Side-chain swaps in a minibinder against a zebra mussel TIR domain protein

The binder covers a patch of helices, loops and short stretches of strand on a TIR domain-containing protein from the zebra mussel, Dreissena polymorpha. The patch is largely nonpolar, with acidic side chains toward one end and basic ones toward the other. Nothing here has been tested at the bench: the structures and all effects on binding come from a model.

Target sequence, possibly one domain of the full protein: MDIPSFKIKMIGRYKYHVYLAYSYEGQEFIADNVLPKLSELGYKVFSQEDIIPGLNLCSVIRKAIHVSRCVLFVVSSGCEDSNEWCIAVHMANEEAIQRRKHITLELLYDYNCLDGIPGADKLIHQNYFMEFPRHGSDHEVTAFWTDFEHKLISIDNSAIETSMTFLATNTERS

Starting binder sequence: SEEEKYEFLLRVNGEQQSMLESGKSSKEVVDFLAREMEKADEEERAFLATLYLVLIVYKKQNR

Predicted starting complex, target first:
Amino acid sequence: MDIPSFKIKMIGRYKYHVYLAYSYEGQEFIADNVLPKLSELGYKVFSQEDIIPGLNLCSVIRKAIHVSRCVLFVVSSGCEDSNEWCIAVHMANEEAIQRRKHITLELLYDYNCLDGIPGADKLIHQNYFMEFPRHGSDHEVTAFWTDFEHKLISIDNSAIETSMTFLATNTERS
Amino acid sequence: SEEEKYEFLLRVNGEQQSMLESGKSSKEVVDFLAREMEKADEEERAFLATLYLVLIVYKKQNR
Repeated sequence: MDIPSFKIKMIGRYKYHVYLAYSYEGQEFIADNVLPKLSELGYKVFSQEDIIPGLNLCSVIRKAIHVSRCVLFVVSSGCEDSNEWCIAVHMANEEAIQRRKHITLELLYDYNCLDGIPGADKLIHQNYFMEFPRHGSDHEVTAFWTDFEHKLISIDNSAIETSMTFLATNTERS
Repeated sequence: SEEEKYEFLLRVNGEQQSMLESGKSSKEVVDFLAREMEKADEEERAFLATLYLVLIVYKKQNR
């Protein structure tokens, strides 16, 4: 990668790097693993706990995703019962269409919410979902986080390149 | 081109939504997405994988 690995200060026109969607059942995994990793990597995160109660939920989630570079879905038990998670799925799909590019990452923490959905095994085997090794060795967990970092860098490369293009435009006419 | 990508994503998302609203089975939607994955470039395949999450949304509501 030609772009050096900086703590990310250049967020471009977005307010957050990552919109983080999860169910209540996943919140300990989020707090103990996902948020610390994202912080370590220098990403600014909008979490579902940042949603202000009493506002129109759909409008809040749509706006938060609109101002985020990407959306990270943690797929686990209880997702189908989480209004916030379910709304985020629809809003992220709409945003990806409007941007004409893929903006989502999926972290599979457990399979329960995939029960009865044909083809889930294909998604896992084709590496579209990043399967967290809940019963894995320390080496498997480390390998997972390495792959996670690479996938985040791949999506964020578009945002980094946009910021570098913005900088180049400010110093010379393009 | 960006127009072709927009049209692809809009069509696939719309067809999936229509199938779900008309009561098509999860298998029918999965078969549709699989066929579209065969045509898709790498980025479009990643988007189609995200459309599988919509099946989780509908699992509770339409089983």

The binder has 63 residues in three helices, with helix 3 making most of the contacts. Every residue named below with a number above 63 belongs to the target, and the rest belong to the binder. Each mutant is built from and compared with the working design, the best so far. Swaps come in pairs, so their separate effects are usually uncertain.

1. S26G and L53F. S26 in helix 2 grazes target P118, while L53 in helix 3 nestles among F73, W85, V89, E106 and F129. The result is a large predicted loss, and the pair is dropped. The model cannot place this mutant reliably, so its contacts are unknown. Phenylalanine may be too bulky for the pocket, and glycine may loosen helix 2.

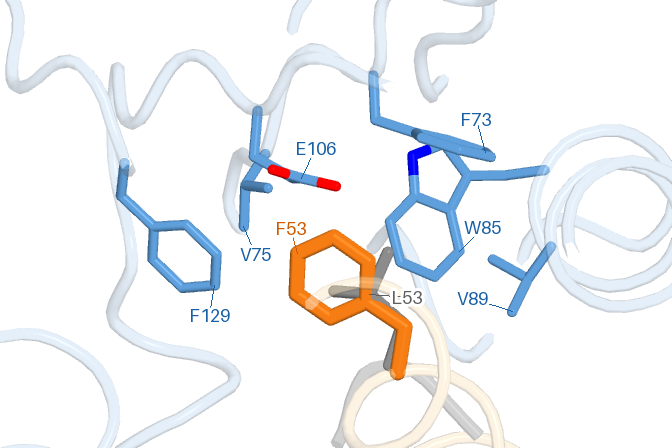
L53F with target F73, W85, V89, E106 and F129; in the close-ups, the old side chain is gray, the new one orange and target residues blue. Only one of the repeated predictions is pictured each time, with dashes for its possible hydrogen bonds; the description keeps to bonds found in a majority of the models.

2. A46G and Y52F. Both lie in helix 3, A46 against target H102 and Y52 against L123. Predicted binding is improved, and this becomes the working design. G46 only skims H102 and T104, but F52 meets L114, A120 and F129 as well as L123. Elsewhere, binder N13 gains a hydrogen bond to N93. Removing the tyrosine hydroxyl plausibly lets the ring settle into nonpolar surroundings, though glycine may also help by letting the helix approach more closely.

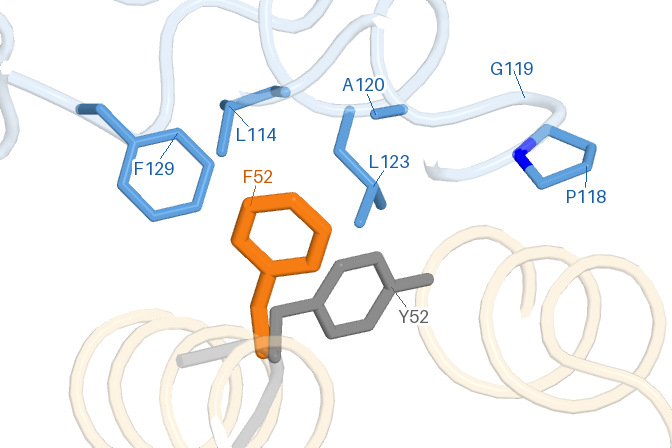
Y52F with target L114, A120, L123 and F129.

3. S26A and K27R. In helix 2, S26 lightly brushes target I117 and P118, and K27 leans on P118. Predicted binding is essentially unchanged, so the working design stands. A26 has no lasting contact, and R27 takes over the lysine's place against P118. Exchanging one long basic side chain for another seems to matter little at this edge.

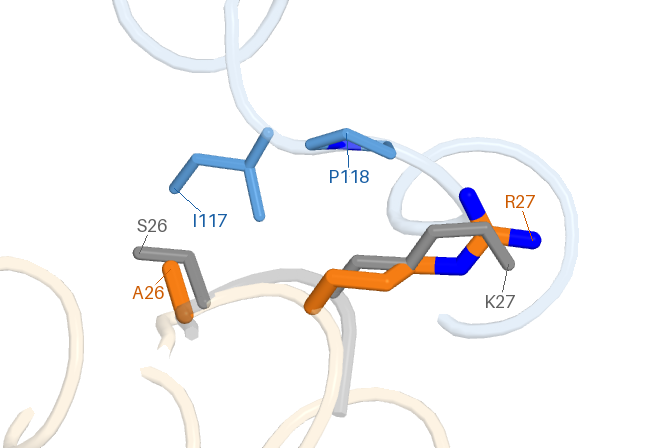
K27R and S26A with target I117 and P118.

4. L55Y and K59R. L55 makes only glancing contact with target I117, and K59, a turn further along helix 3, has no consistent partner. This mutant is predicted to bind more tightly, and both swaps are kept. Y55 finds no regular contact, whereas R59 lies against I117. Arginine's long chain and flat tip may cover that exposed isoleucine, although an indirect benefit from tyrosine cannot be excluded.

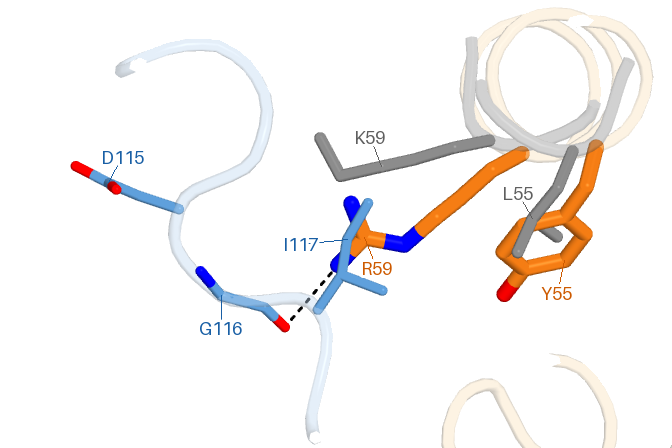
K59R and L55Y with target D115, G116 and I117.

5. E42V and G46V. E42 rests against target Y128, and G46 sits just within reach of H102, T104, E106 and Y128. The mutant is inferior by the score and is set aside. V42 loses Y128, V46 presses on H102, and binder E43 loses its hydrogen bond to the H102 backbone. A branched side chain at 46 may prop the helix away from the target, and valine is also a poor helix former.

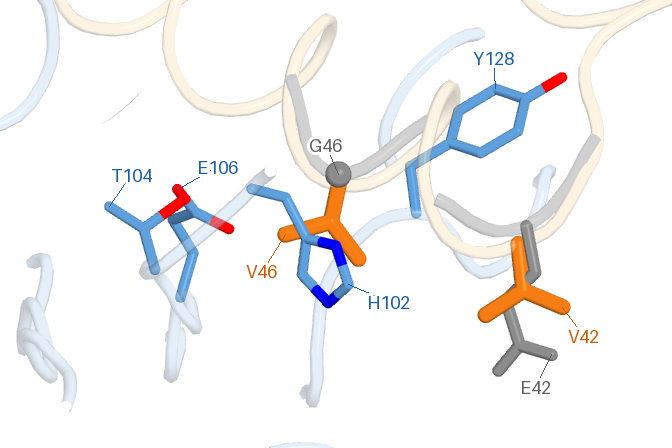
G46V and E42V with target H102, T104, E106 and Y128.

6. F47N and V57D. In helix 3, F47 contacts target K101 and H102, and V57 contacts C86, V89 and H90. Predicted binding is sharply reduced, and neither swap is kept. N47 retains only H102, while D57 stays by C86 and hydrogen-bonds to H90 but leaves V89. That bond probably cannot repay the cost of stripping water from a charge and giving up two hydrophobic side chains.

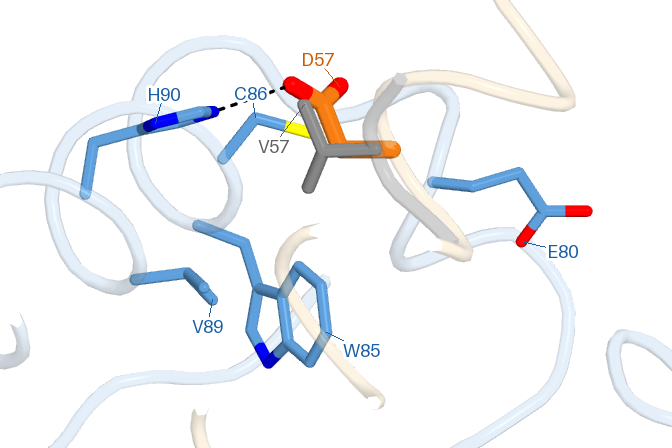
V57D with target E80, W85, C86, V89 and H90.

7. E43Y and V57L. E43 touches target H102 and hydrogen-bonds to its backbone, and V57 sits against C86, V89 and H90. The predicted loss is large, so the working design stays. Y43 preserves both interactions with H102. L57 reaches further, adding E80 and W85, while binder V54 loses V89. More contacts need not mean a better fit: leucine may crowd a site sized for valine, though the loss of glutamate could also contribute.

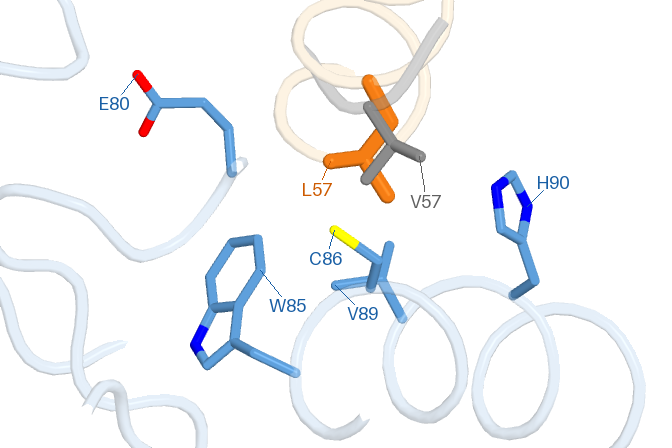
V57L with target E80, W85, C86, V89 and H90.

8. E43I and R59K. E43 holds the backbone of target H102, and R59 covers I117. The model predicts weaker binding, and the pair is discarded. I43 has no hydrogen bond and scarcely reaches H102, while K59 trades I117 for a hydrogen bond to the G116 backbone. The outcome fits a preference for arginine at 59, but the missing bond at 43 could equally explain it.

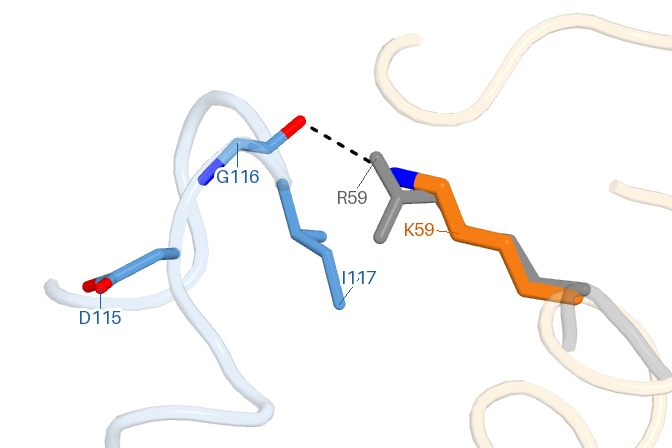
R59K with target D115, G116 and I117.

9. E2M and E43V. E2, near the start of helix 1, just reaches target R100, and E43 is bonded to the H102 backbone. Predicted binding is reduced, and the working design is retained. M2 only grazes E161, and V43 keeps a faint contact with H102 without the hydrogen bond. Since position 2 has so little contact either way, the likelier cause is replacing glutamate beside the target's basic loop with a short nonpolar side chain.

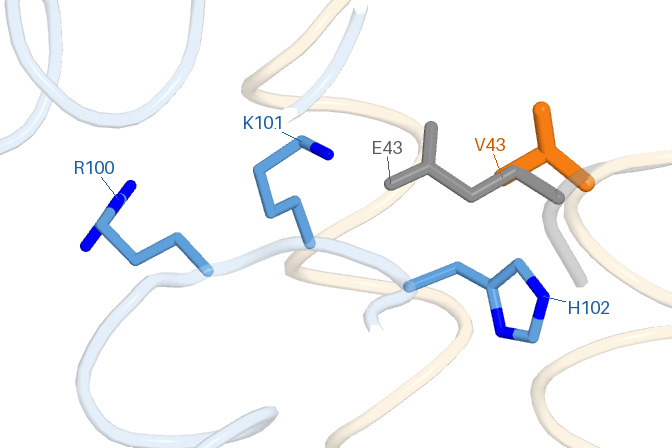
E43V with target R100, K101 and H102.

10. L33I and K60H. L33 in helix 2 meets target L123, while K60 in helix 3 lies along E80 and forms a salt bridge with D81. There is no clear predicted gain or loss, and the swaps are not adopted. I33 still meets L123, and H60 stays by E80 and hydrogen-bonds to D81. Each replacement appears to do much the same job, suggesting that a hydrogen bond can stand in for this salt bridge.

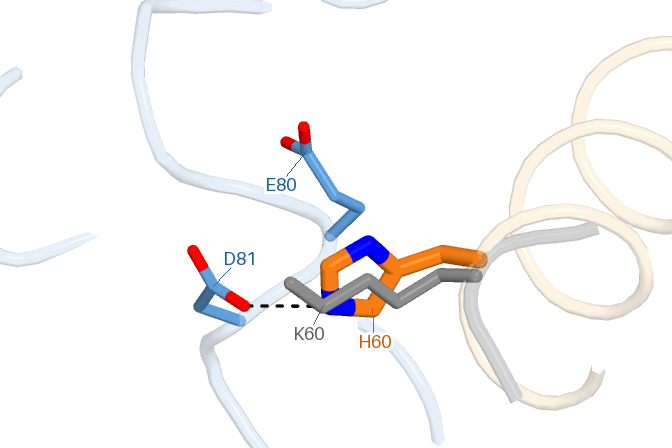
K60H with target E80 and D81.

11. V30L and F52W. V30 in helix 2 touches target G119 and L123, and F52 sits among L114, L123 and F129. By the score this mutant is inferior, and it goes no further. L30 shifts to I117 and P118, W52 keeps the ring's partners and adds A120, and binder E43 loses its bond to H102. Enlarging both side chains may nudge the binder out of position.

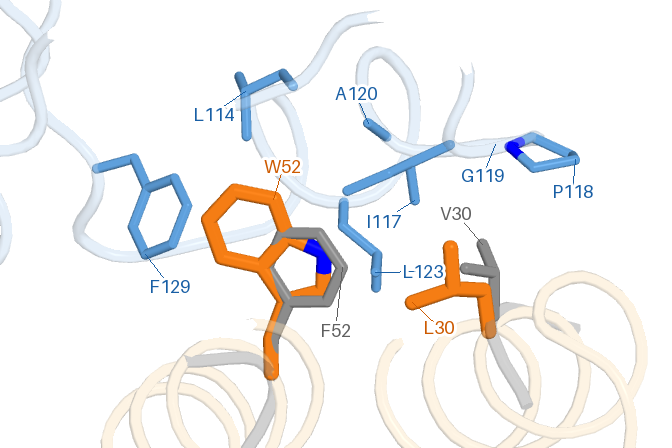
F52W and V30L with target L114, I117, P118, G119, A120, L123 and F129.

12. L10M and I56E. L10 in helix 1 is at the fringe of target I97, and I56 in helix 3 rests on L114. The pair brings a predicted loss and is dropped. M10 remains marginal. E56 touches L114 and I117 but puts its negative charge close to target E80, and the salt bridge from binder K60 to D81 disappears. Repulsion, along with a charge in nonpolar surroundings, is the likely reason.

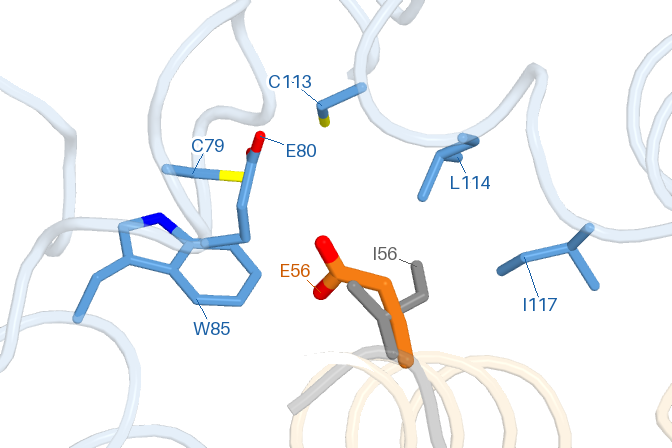
I56E with target E80, W85, C113, L114 and I117.

13. V30K and F52L. V30 contacts target G119 and L123, while F52 spans L114, L123 and F129. This mutant is predicted to bind far more weakly, and the working design holds. K30 keeps only G119, L52 keeps only F129, and binder L33 also parts from L123. The hydrophobic cluster around L123 seems to come apart when a charged side chain enters and the aromatic ring leaves.

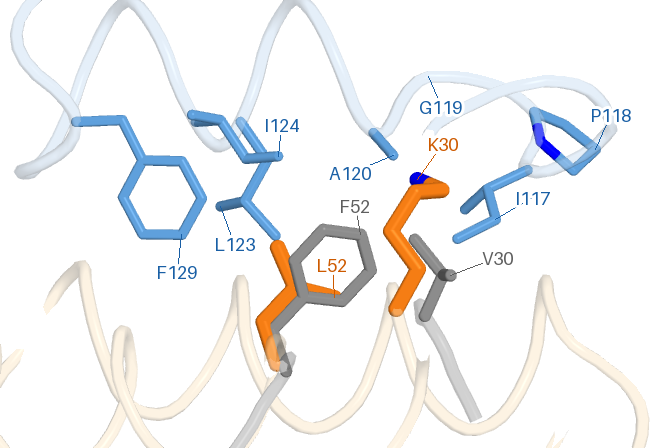
V30K and F52L with target G119, A120, L123 and F129.

14. L33Q and L51P. L33 lies against target L123, and L51, in the middle of helix 3, has a slight contact with N93. Predicted binding is greatly reduced, and both swaps are abandoned. No trustworthy placement emerges from which to read contacts. Proline lacks the backbone NH that a helix needs and probably distorts the main binding helix, while glutamine would be a polar partner for L123.

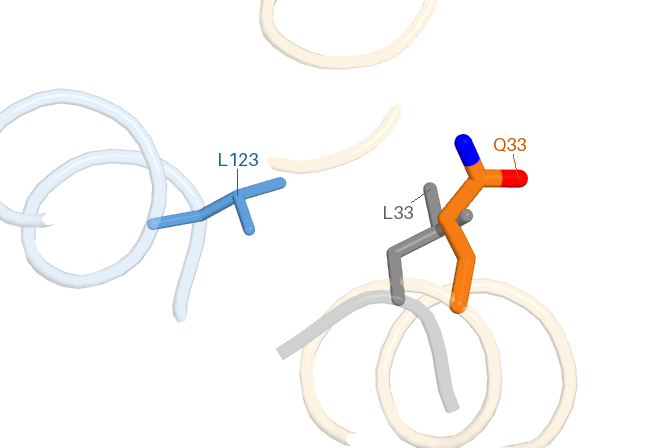
L33Q with target L123, shown with the mutant laid onto the earlier design's pose.

15. L9M and A49G. L9 in helix 1 touches target I97, and A49 in helix 3 touches F129. The outcome is a predicted gain, and this mutant becomes the working design. M9 extends across I97, R100 and K101, while G49 only brushes Q126 and F129. Binder E42 gains a hydrogen bond to N127, and the R45 backbone gains one to Q126, although T50 loses its bond to E106. Flexible methionine may suit the long basic side chains, and glycine may let helix 3 draw nearer the Q126 loop.

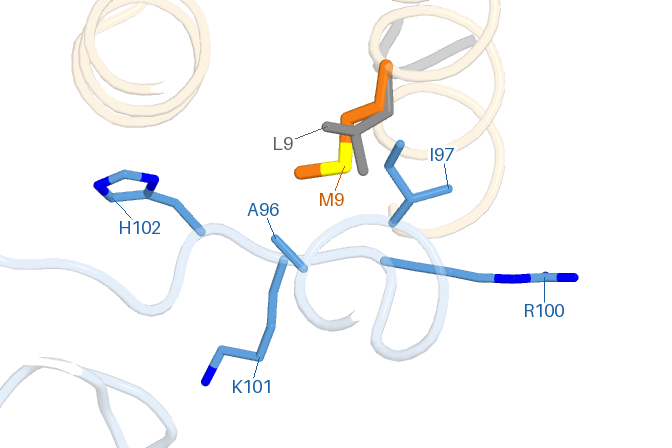
L9M with target A96, I97, R100, K101 and H102.

16. E43M and G46L. E43 hydrogen-bonds to the backbone of target H102, and G46 lies lightly against H102, Q126 and Y128. The mutant proves inferior by the score and is not kept. M43 touches H102 without the bond, and L46 reaches H102, L105 and I155. The bonds from binder E42 and R45 to N127 and Q126 are lost. As with valine, bulk at 46 may displace this end of the helix, though the swap at 43 could share the blame.

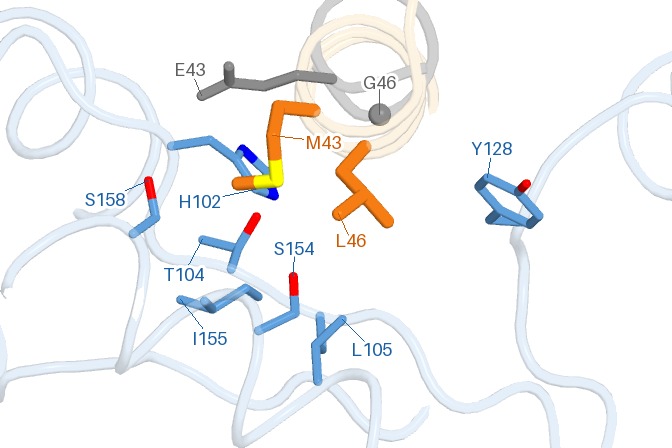
G46L and E43M with target H102, T104, L105, Y128 and I155.

17. L33M and I56D. L33 contacts target L123, and I56 now rests against C113. Predicted binding is reduced, leaving the working design in place. M33 keeps L123, but D56 makes only faint contact with L114 and I117, and the bonds to Q126 and N127 disappear. Together with the glutamate mutant, this suggests that an acid is a poor substitute at 56, where the target offers nonpolar side chains and a nearby negative charge.

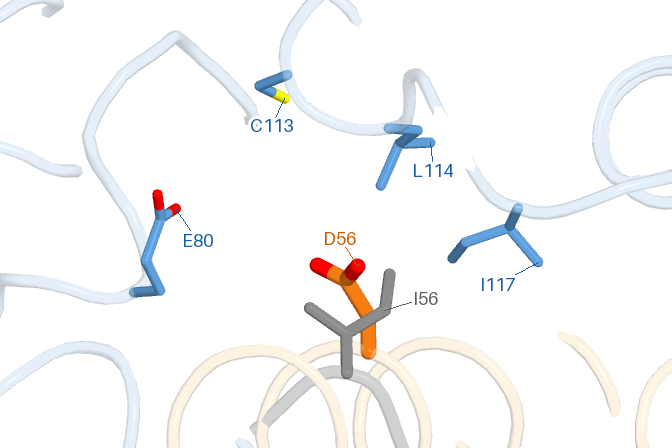
I56D with target E80, C113, L114 and I117.

18. L33M and V54N. L33 sits against target L123, and V54 in helix 3 against V89 and N93. A predicted loss follows, and the pair is dropped. M33 again keeps L123, while N54 gives up both of valine's partners for a hydrogen bond to H90. The bonds to Q126 and N127 are again missing. Losing the nonpolar cover on V89 may be costly, but L33M is common to this mutant and the previous one and could contribute to both results.

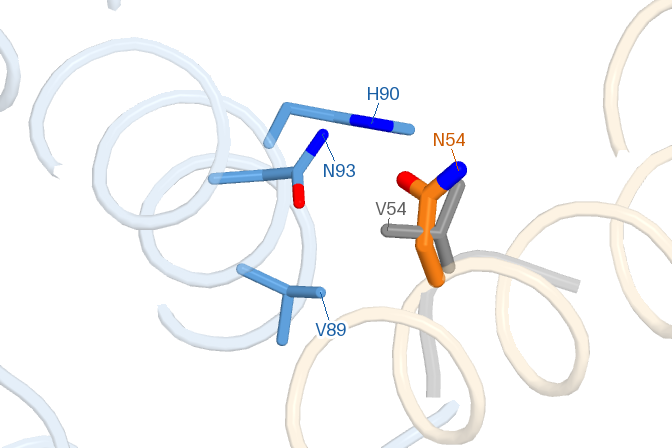
V54N with target V89, H90 and N93.

The best design overall is mutant 15, which carries L9M, A46G, A49G, Y52F, L55Y and K59R. It is predicted to bind much more tightly than the starting design, and its interface is modelled with confidence.

Final binder sequence: SEEEKYEFMLRVNGEQQSMLESGKSSKEVVDFLAREMEKADEEERGFLGTLFLVYIVYRKQNR

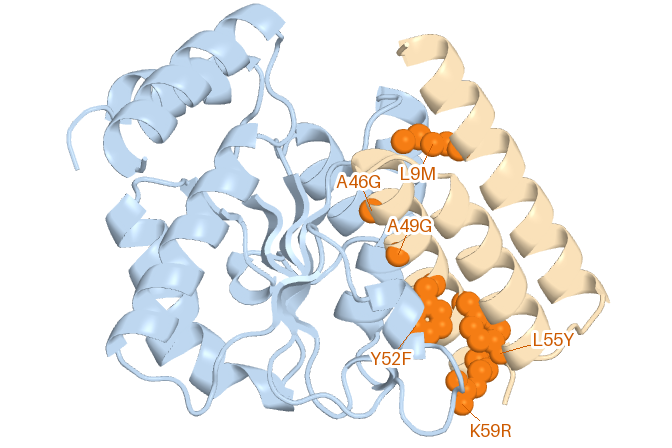
The whole final complex, with the target pale blue, the binder pale orange and the side chains that differ from the start as orange spheres.

Against this target, the predictions favor a closely fitted, mostly nonpolar face on helix 3. Leucine at 53 fills the pocket of target W85, V89, E106 and F129, with valines at 54 and 57 against V89 and isoleucine at 56 beside C113. Phenylalanine at 47 covers A96 and I97. At 52, phenylalanine appears to suit L114, A120 and L123 better than tyrosine, tryptophan or leucine, with V30 and leucine or isoleucine at 33 completing the cluster around L123. The favored designs have glycine at 46 and 49, where the helix runs close to the target.

Around that core, the predictions favor glutamate at 43 for the H102 backbone, methionine at 9 across I97, R100 and K101, arginine at 59 over I117, and lysine or histidine at 60 for D81. They argue against bulk at 46, 53 and 57, acids at 56 and 57, polar replacements at 30, 47 and 54, and proline within helix 3. Each of these preferences is inferred from paired swaps.